Mutating a nanobody against a bacterial VapC toxin

The surface this nanobody covered on its target, a VapC family toxin from a bacterial type II toxin-antitoxin system, was mostly helical: a hydrophobic patch bordered by lysines, arginines and glutamates. Every structure and binding effect described here was a computational prediction, with nothing measured.

Target sequence: MEKVLIDSDILIYIGNNDRSIIELVKKLEERNQLSISIITEMEMLVGCRNKQEFQKLDKFLRRFNVVALNEYISEIAKDLVKKYYLSHGLEIPDALIASTAIHWKIPLLTKNKKDFKFIQNLELIEF

Starting nanobody: DVQLVESGGGLVQPGGSLRLSCAASESSFGLYTWAWYRQGPGEQRELVAVIDFIDRTDYADSVKGRFTISRDNAKNMVYLLMSNLRPEDTAVYYCNRYDGDPWGQGTQVTVSS

Numbering runs sequentially along each chain, with no antibody scheme applied. Each variant was built on the incumbent, the best design so far, and all mutations were in the binder.

1. Glu26→Ser, Ser27→Tyr and Arg56→Ser rendered the binder far less potent in the prediction. Glu26 had formed a salt bridge with target Lys26, and Arg56 had rested against target Glu53. No reliable complex emerged, so the loss of these complementary charges was only a possible cause, alongside the added bulk at position 27.

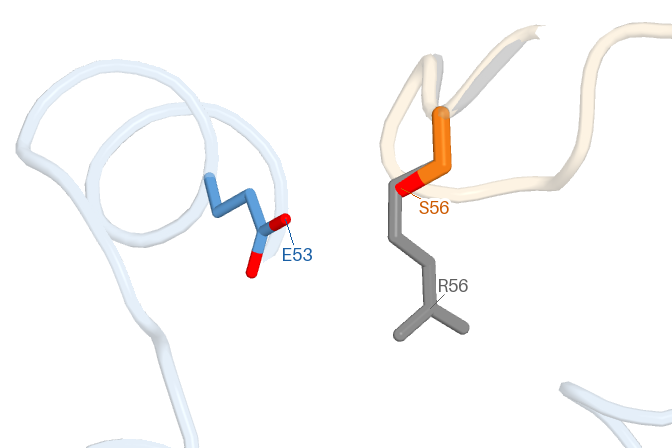
Arg56→Ser is laid onto the earlier design's pose near target Glu53, with the old side chain gray, the new one orange and the target blue. The close-ups each come from a single predicted structure, whose polar contacts are dashed; the discussion ignores those that don't recur across predictions.

2. The Ser28→Tyr, Gly30→Leu and Asp55→Trp variant was predicted to perform far worse than the incumbent. Three small residues became bulky, and Asp55's salt bridge to target Lys56 was removed. Crowding or lost charge pairing may have been responsible, but the binder's placement was too uncertain to tell.

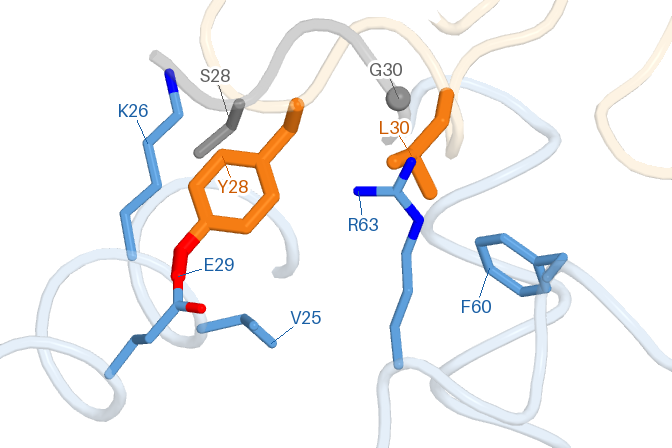
Ser28→Tyr and Gly30→Leu are shown with target Val25, Lys26, Glu29, Phe60 and Arg63.

3. After Leu31→Phe and Asp99→Trp, the modelled interface was plausibly less stable. Phe31 kept leucine's contacts with target Ile14, Phe60 and Arg63 and exchanged Ile22 for Val25. Trp99 lay against target Asn17, Arg19 and Ile22, where aspartate had only grazed Arg19. These added contacts did not explain the decline.

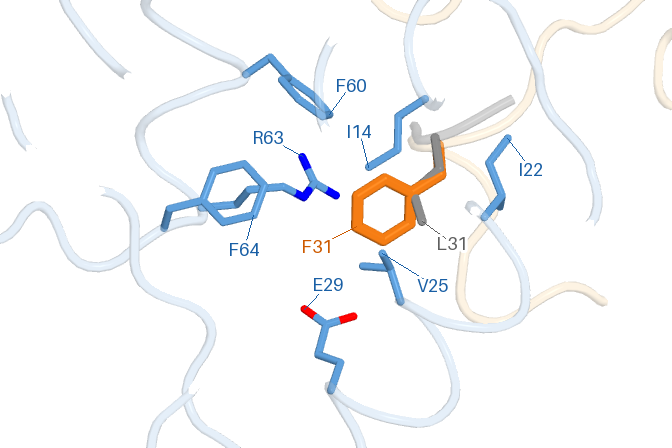
Leu31→Phe is shown among target Ile14, Ile22, Val25, Phe60 and Arg63.

4. Leu31→Asn and Ile54→Gly sharply reduced predicted potency. Leu31 had sat among target Ile14, Ile22, Phe60 and Arg63, and Ile54 against target Lys56 and Leu57. A polar amide and a glycine probably covered this largely nonpolar surface poorly, though no dependable structure confirmed it.

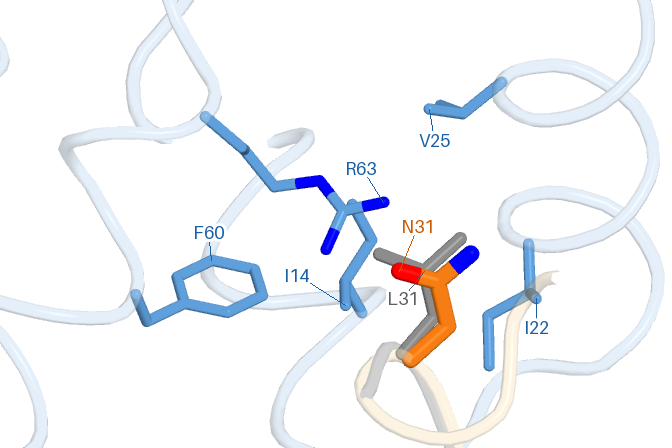
Leu31→Asn is overlaid on the earlier pose beside target Ile14, Ile22, Phe60 and Arg63.

5. With Ser28→Ala, Ile54→Ala and Asp55→Tyr, computed performance fell far below the incumbent's. The binder had no well-defined position. Shortening Ile54 and neutralizing Asp55 may have loosened the hold of its CDR2 loop around target Lys56, while Ser28 lost its hydroxyl beside target Lys26.

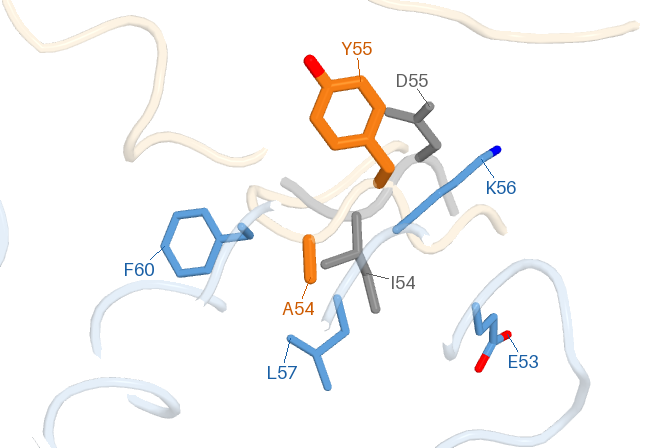
Ile54→Ala and Asp55→Tyr appear with target Glu53, Lys56, Leu57 and Phe60.

6. The predicted interface after Ser28→Ala, Tyr32→Leu and Ile54→Val was much less stable. Tyr32 had leaned on target Ile22 and hydrogen-bonded to Glu23, a bond leucine's side chain could not make. The other mutations trimmed contacting side chains too, and the uncertain geometry left the cause open.

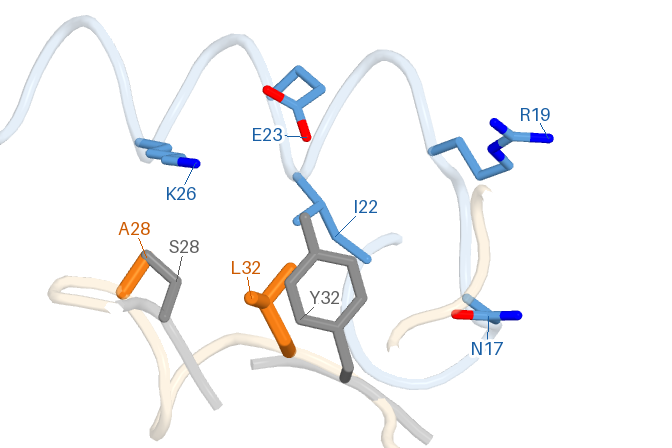
Tyr32→Leu and Ser28→Ala appear with target Arg19, Ile22, Glu23 and Lys26.

7. Glu26→Gln and Phe53→Leu were predicted to make the binder far less potent. Glutamine lacked the charge that had paired with target Lys26, and leucine replaced a ring lying over target Gly15, Leu57 and Phe60. Both looked conservative, yet together they left no convincing binding mode.

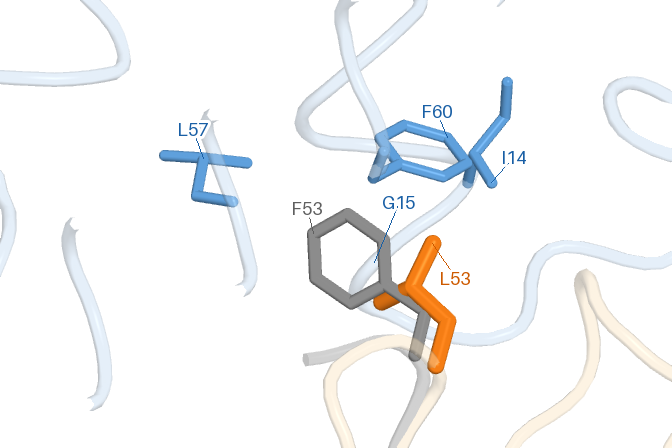
Phe53→Leu is shown with target Ile14, Gly15, Leu57 and Phe60.

8. The Asp52→Lys and Tyr98→Asp variant performed far worse than the incumbent in the calculation. Asp52 had only brushed target Gly15, and Tyr98 target Asn17 and Arg19. These slight contacts explained little, and the new ones were unresolved; altered charge or loop shape may have mattered.

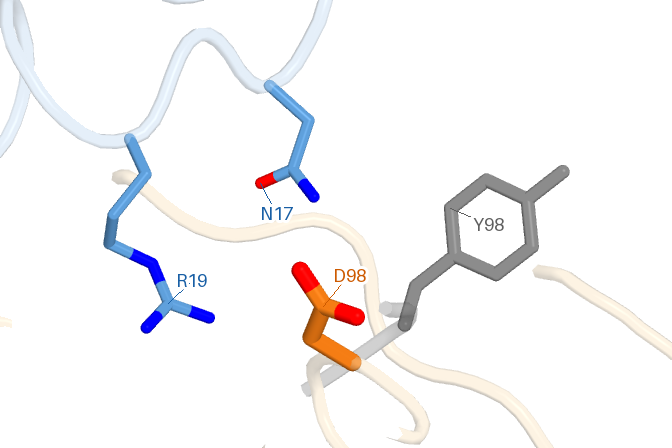
Tyr98→Asp is laid onto the earlier pose near target Asn17 and Arg19.

9. Following Ile54→Leu, Asp55→Gly and Tyr98→Leu, the interface was expected to be far less stable. Glycine removed the salt bridge to target Lys56 and may have made CDR2 floppier, while Leu54 changed the shape facing target Leu57. The complex could not be placed well enough to check either idea.

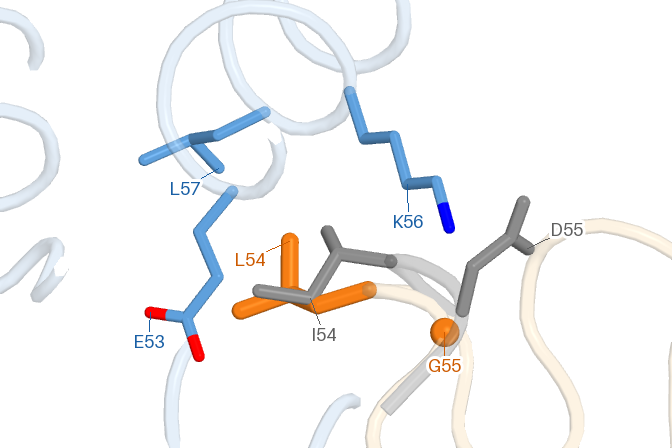
Ile54→Leu and Asp55→Gly are shown with target Glu53, Lys56 and Leu57.

10. Phe53→Ile and Asp101→Gly left predicted potency about the same, and neither was kept. Ile53 retained target Gly15 and Phe60 and traded Leu57 for Ile14, suggesting that an aromatic ring was dispensable here. Position 101 made no lasting target contact before or after, while binder Asp99 settled against target Arg19.

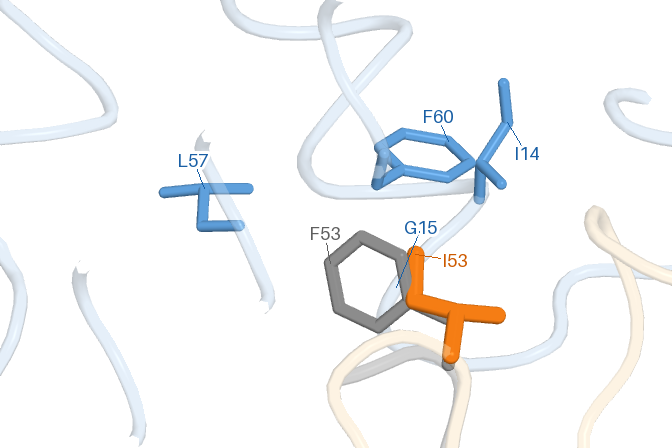
Phe53→Ile appears with target Ile14, Gly15, Leu57 and Phe60.

11. The Asp52→Arg and Phe53→Gly variant was computed to fare far worse than the incumbent. Glycine removed the side chain covering target Gly15, Leu57 and Phe60, and arginine reversed the charge next door. Either could have accounted for the lack of a credible bound arrangement.

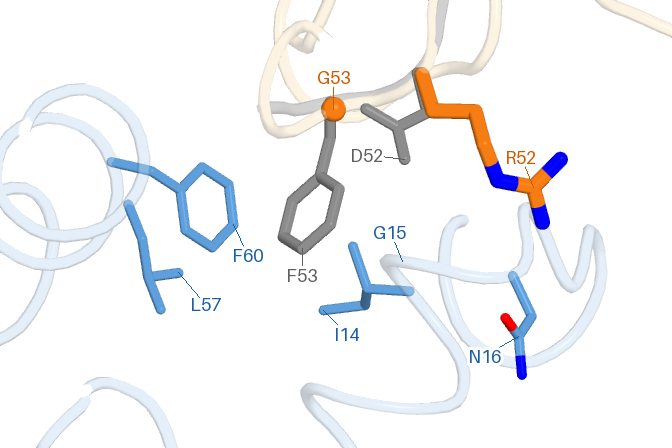
Phe53→Gly and Asp52→Arg are overlaid on the earlier pose near target Gly15, Asn16, Leu57 and Phe60.

12. After Gly30→Tyr and Arg56→Lys, the modelled interface was plausibly more stable, and this variant became the incumbent. Gly30 had scarcely reached target Phe60, whereas Tyr30 lay against Glu29, Phe60 and Arg63 and hydrogen-bonded to Glu29. A ring with a polar tip seemed well suited to this boundary between hydrophobic and charged surface. Binder Ser28 also gained a hydrogen bond to target Glu29, and binder Leu31 and Ile54 reached target Val25 and Phe60, respectively. Binder Lys56 lost arginine's contact with target Glu53. The contacts pointed toward the tyrosine, but neither mutation was tested alone.

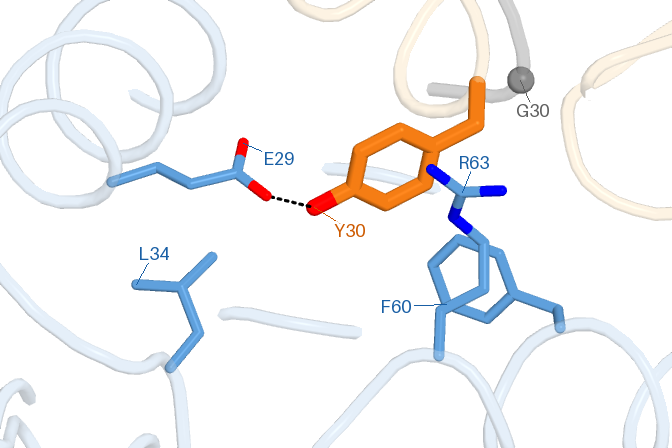
Gly30→Tyr is shown with target Glu29, Leu34, Phe60 and Arg63.

13. Tyr32→Gln and Asp55→Glu made the binder neither clearly more nor less potent in the prediction, so the incumbent stayed. Gln32 hydrogen-bonded to target Arg19, replacing tyrosine's packing against Arg19 and Ile22 and its bond to Glu23. Glu55 formed a salt bridge with target Lys56, where the incumbent's Asp55 had a backbone hydrogen bond. Binder Tyr98 gained a backbone bond to target Arg19, and binder Arg97 no longer sat near target Lys26. Gains and losses may have cancelled.

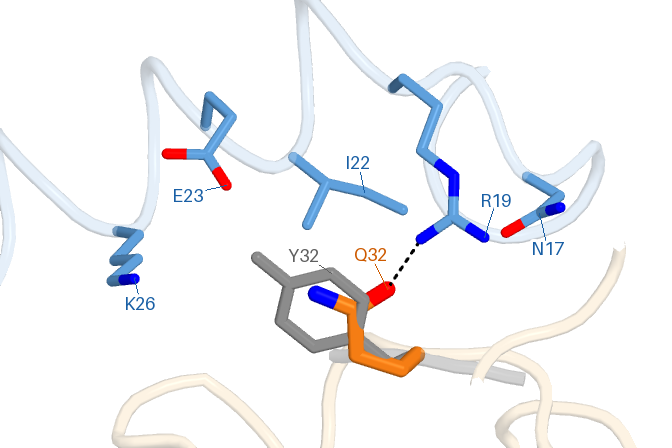
Tyr32→Gln appears with target Asn17, Arg19, Ile22, Glu23 and Lys26.

14. The Tyr30→Thr, Leu31→Phe and Tyr32→Gln variant fell far short of the incumbent in predicted performance, with no trustworthy placement. Threonine probably could not span target Glu29, Phe60 and Arg63 as tyrosine had. Phe31 had also featured in variant 3's decline, but three adjacent CDR1 mutations could not be disentangled.

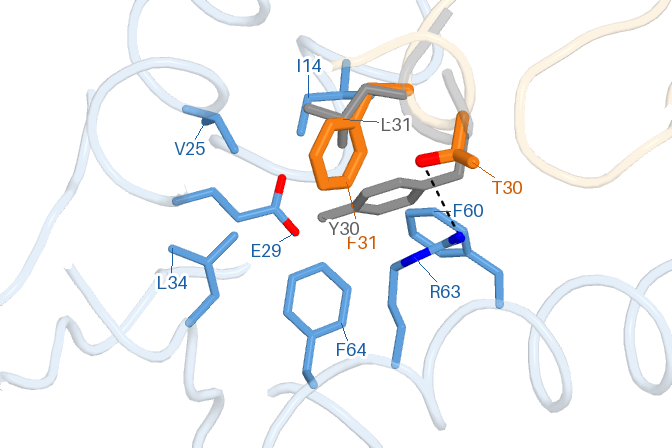
Leu31→Phe and Tyr30→Thr are shown with target Ile14, Val25, Glu29, Phe60 and Arg63.

15. With Phe53→Leu and Asp99→Tyr, the computed interface was far less stable and poorly defined. Phe53 had covered target Gly15 and Phe60, while Asp99 had only skimmed target Arg19. Leu53 and an aromatic residue at 99 had each appeared in an earlier losing variant, so both remained suspects.

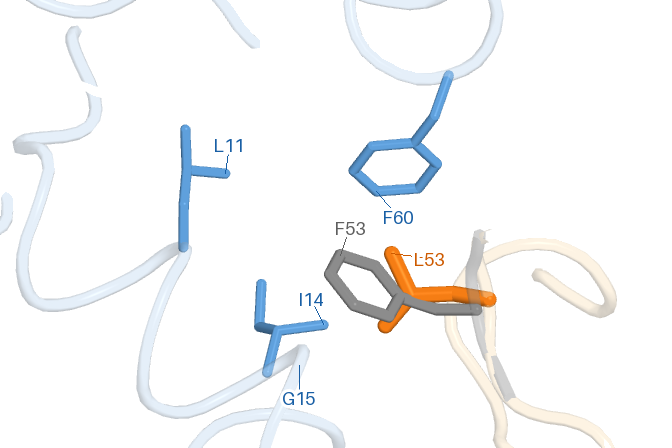
Phe53→Leu appears with target Leu11, Ile14, Gly15 and Phe60.

16. Tyr30→Gly and Thr33→Ile rendered the binder much less potent, as modelled, and left its orientation uncertain. Glycine gave up the contacts with target Glu29, Phe60 and Arg63, and isoleucine put a larger, nonpolar group where threonine had met target Asn17. Since the starting design had docked with Gly30, Ile33 may well have contributed.

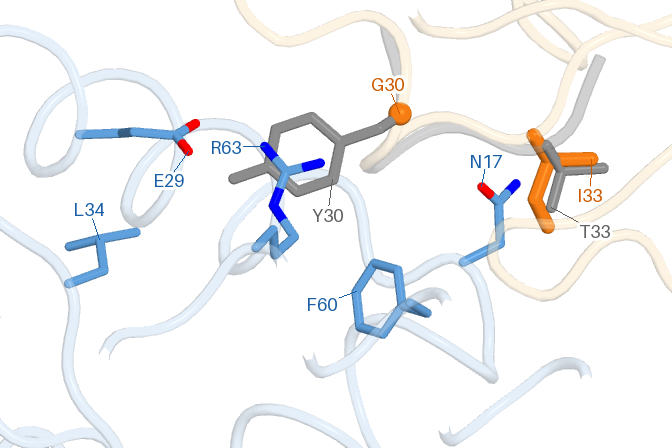
Tyr30→Gly and Thr33→Ile are shown with target Asn17, Glu29, Phe60 and Arg63.

17. The Asp55→Glu and Arg97→Gln variant was predicted to perform better than the incumbent and replaced it. Arg97, in CDR3, had formed a salt bridge with target Glu23 but sat close to the positive Arg19 and Lys26. Neutral Gln97 hydrogen-bonded to target Arg19, presumably shedding repulsion at the price of that bridge. The longer Glu55 formed a salt bridge with target Lys56, and binder Phe53 regained target Leu57. Binder Ser28 lost its bond to target Glu29, and binder Tyr32 and Ile54 came off target Arg19 and Phe60, respectively. Glu55 had brought no net gain in variant 13, which hinted at a role for Gln97 without isolating it.

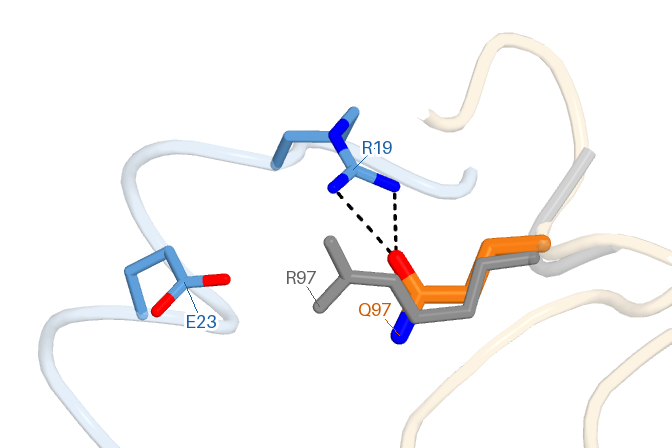
Arg97→Gln is shown with target Arg19 and Glu23.

18. After Asp52→Asn, Phe53→Met and Tyr98→Arg, the predicted interface was plausibly more stable, and all three were kept. Asn52 hydrogen-bonded to the backbone of target Gly15, where aspartate had made no steady contact; an amide can donate a bond that a carboxylate cannot. Flexible Met53 kept target Gly15 and Phe60 and swapped Leu57 for Ile14. Arg98 lay against target Asn17 and made a backbone hydrogen bond to Arg19, both only grazed by tyrosine. Binder Leu31 shifted from target Ile14 and Ile22 to Lys26, while binder Tyr32 and Ile54 gained packing against target Glu23 and Phe60, respectively. No single mutation could be credited.

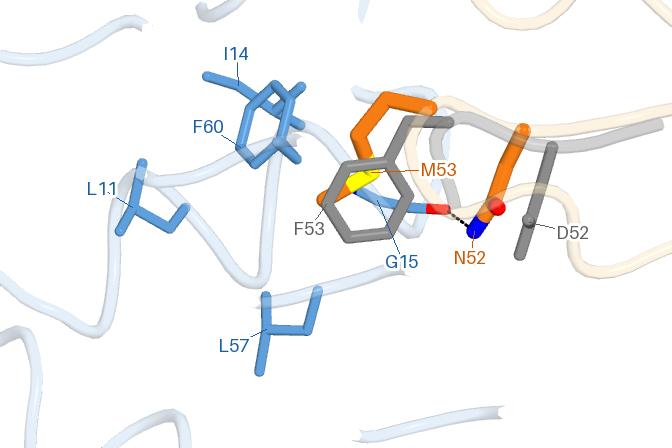
Phe53→Met and Asp52→Asn appear with target Leu11, Ile14, Gly15, Leu57 and Phe60.

Variant 18 was the best overall, predicted to be far better than the start and to have a well-defined interface. It carried Gly30→Tyr, Asp52→Asn, Phe53→Met, Asp55→Glu, Arg56→Lys, Arg97→Gln and Tyr98→Arg.

Final sequence: DVQLVESGGGLVQPGGSLRLSCAASESSFYLYTWAWYRQGPGEQRELVAVINMIEKTDYADSVKGRFTISRDNAKNMVYLLMSNLRPEDTAVYYCNQRDGDPWGQGTQVTVSS

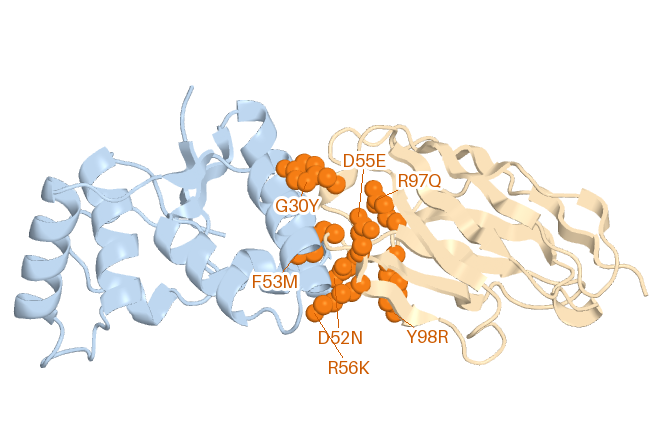
The final complex shows the target in pale blue and the binder in pale orange, with side chains that differ from the start as orange spheres.

The predictions favored a binder that surrounded target Phe60 with hydrophobic side chains from CDR1 and CDR2: Tyr30, Leu31, Met53 and Ile54, with Tyr30 also bonding to target Glu29. Shape seemed to matter as well as hydrophobicity. Position 53 accommodated phenylalanine, isoleucine or methionine, whereas leucine and glycine appeared only in losing combinations.

Around that core, they favored acids at binder positions 26 and 55, facing target Lys26 and Lys56, and neutral hydrogen-bonding side chains at 32, 52 and 97, facing target Glu23, Gly15 and Arg19. Binder Thr33 and Arg98 covered target Asn17. Positive charge near the target's basic residues called for caution but was tolerated, since the final binder's Lys56 sat near target Arg49.

The predictions disfavored combinations that shrank the hydrophobic core, removed the acid at 26 or 55, or introduced Phe31, Ile33, a basic residue at 52 or an aromatic one at 99. Because every variant carried several mutations, each of these single-position preferences remained an inference.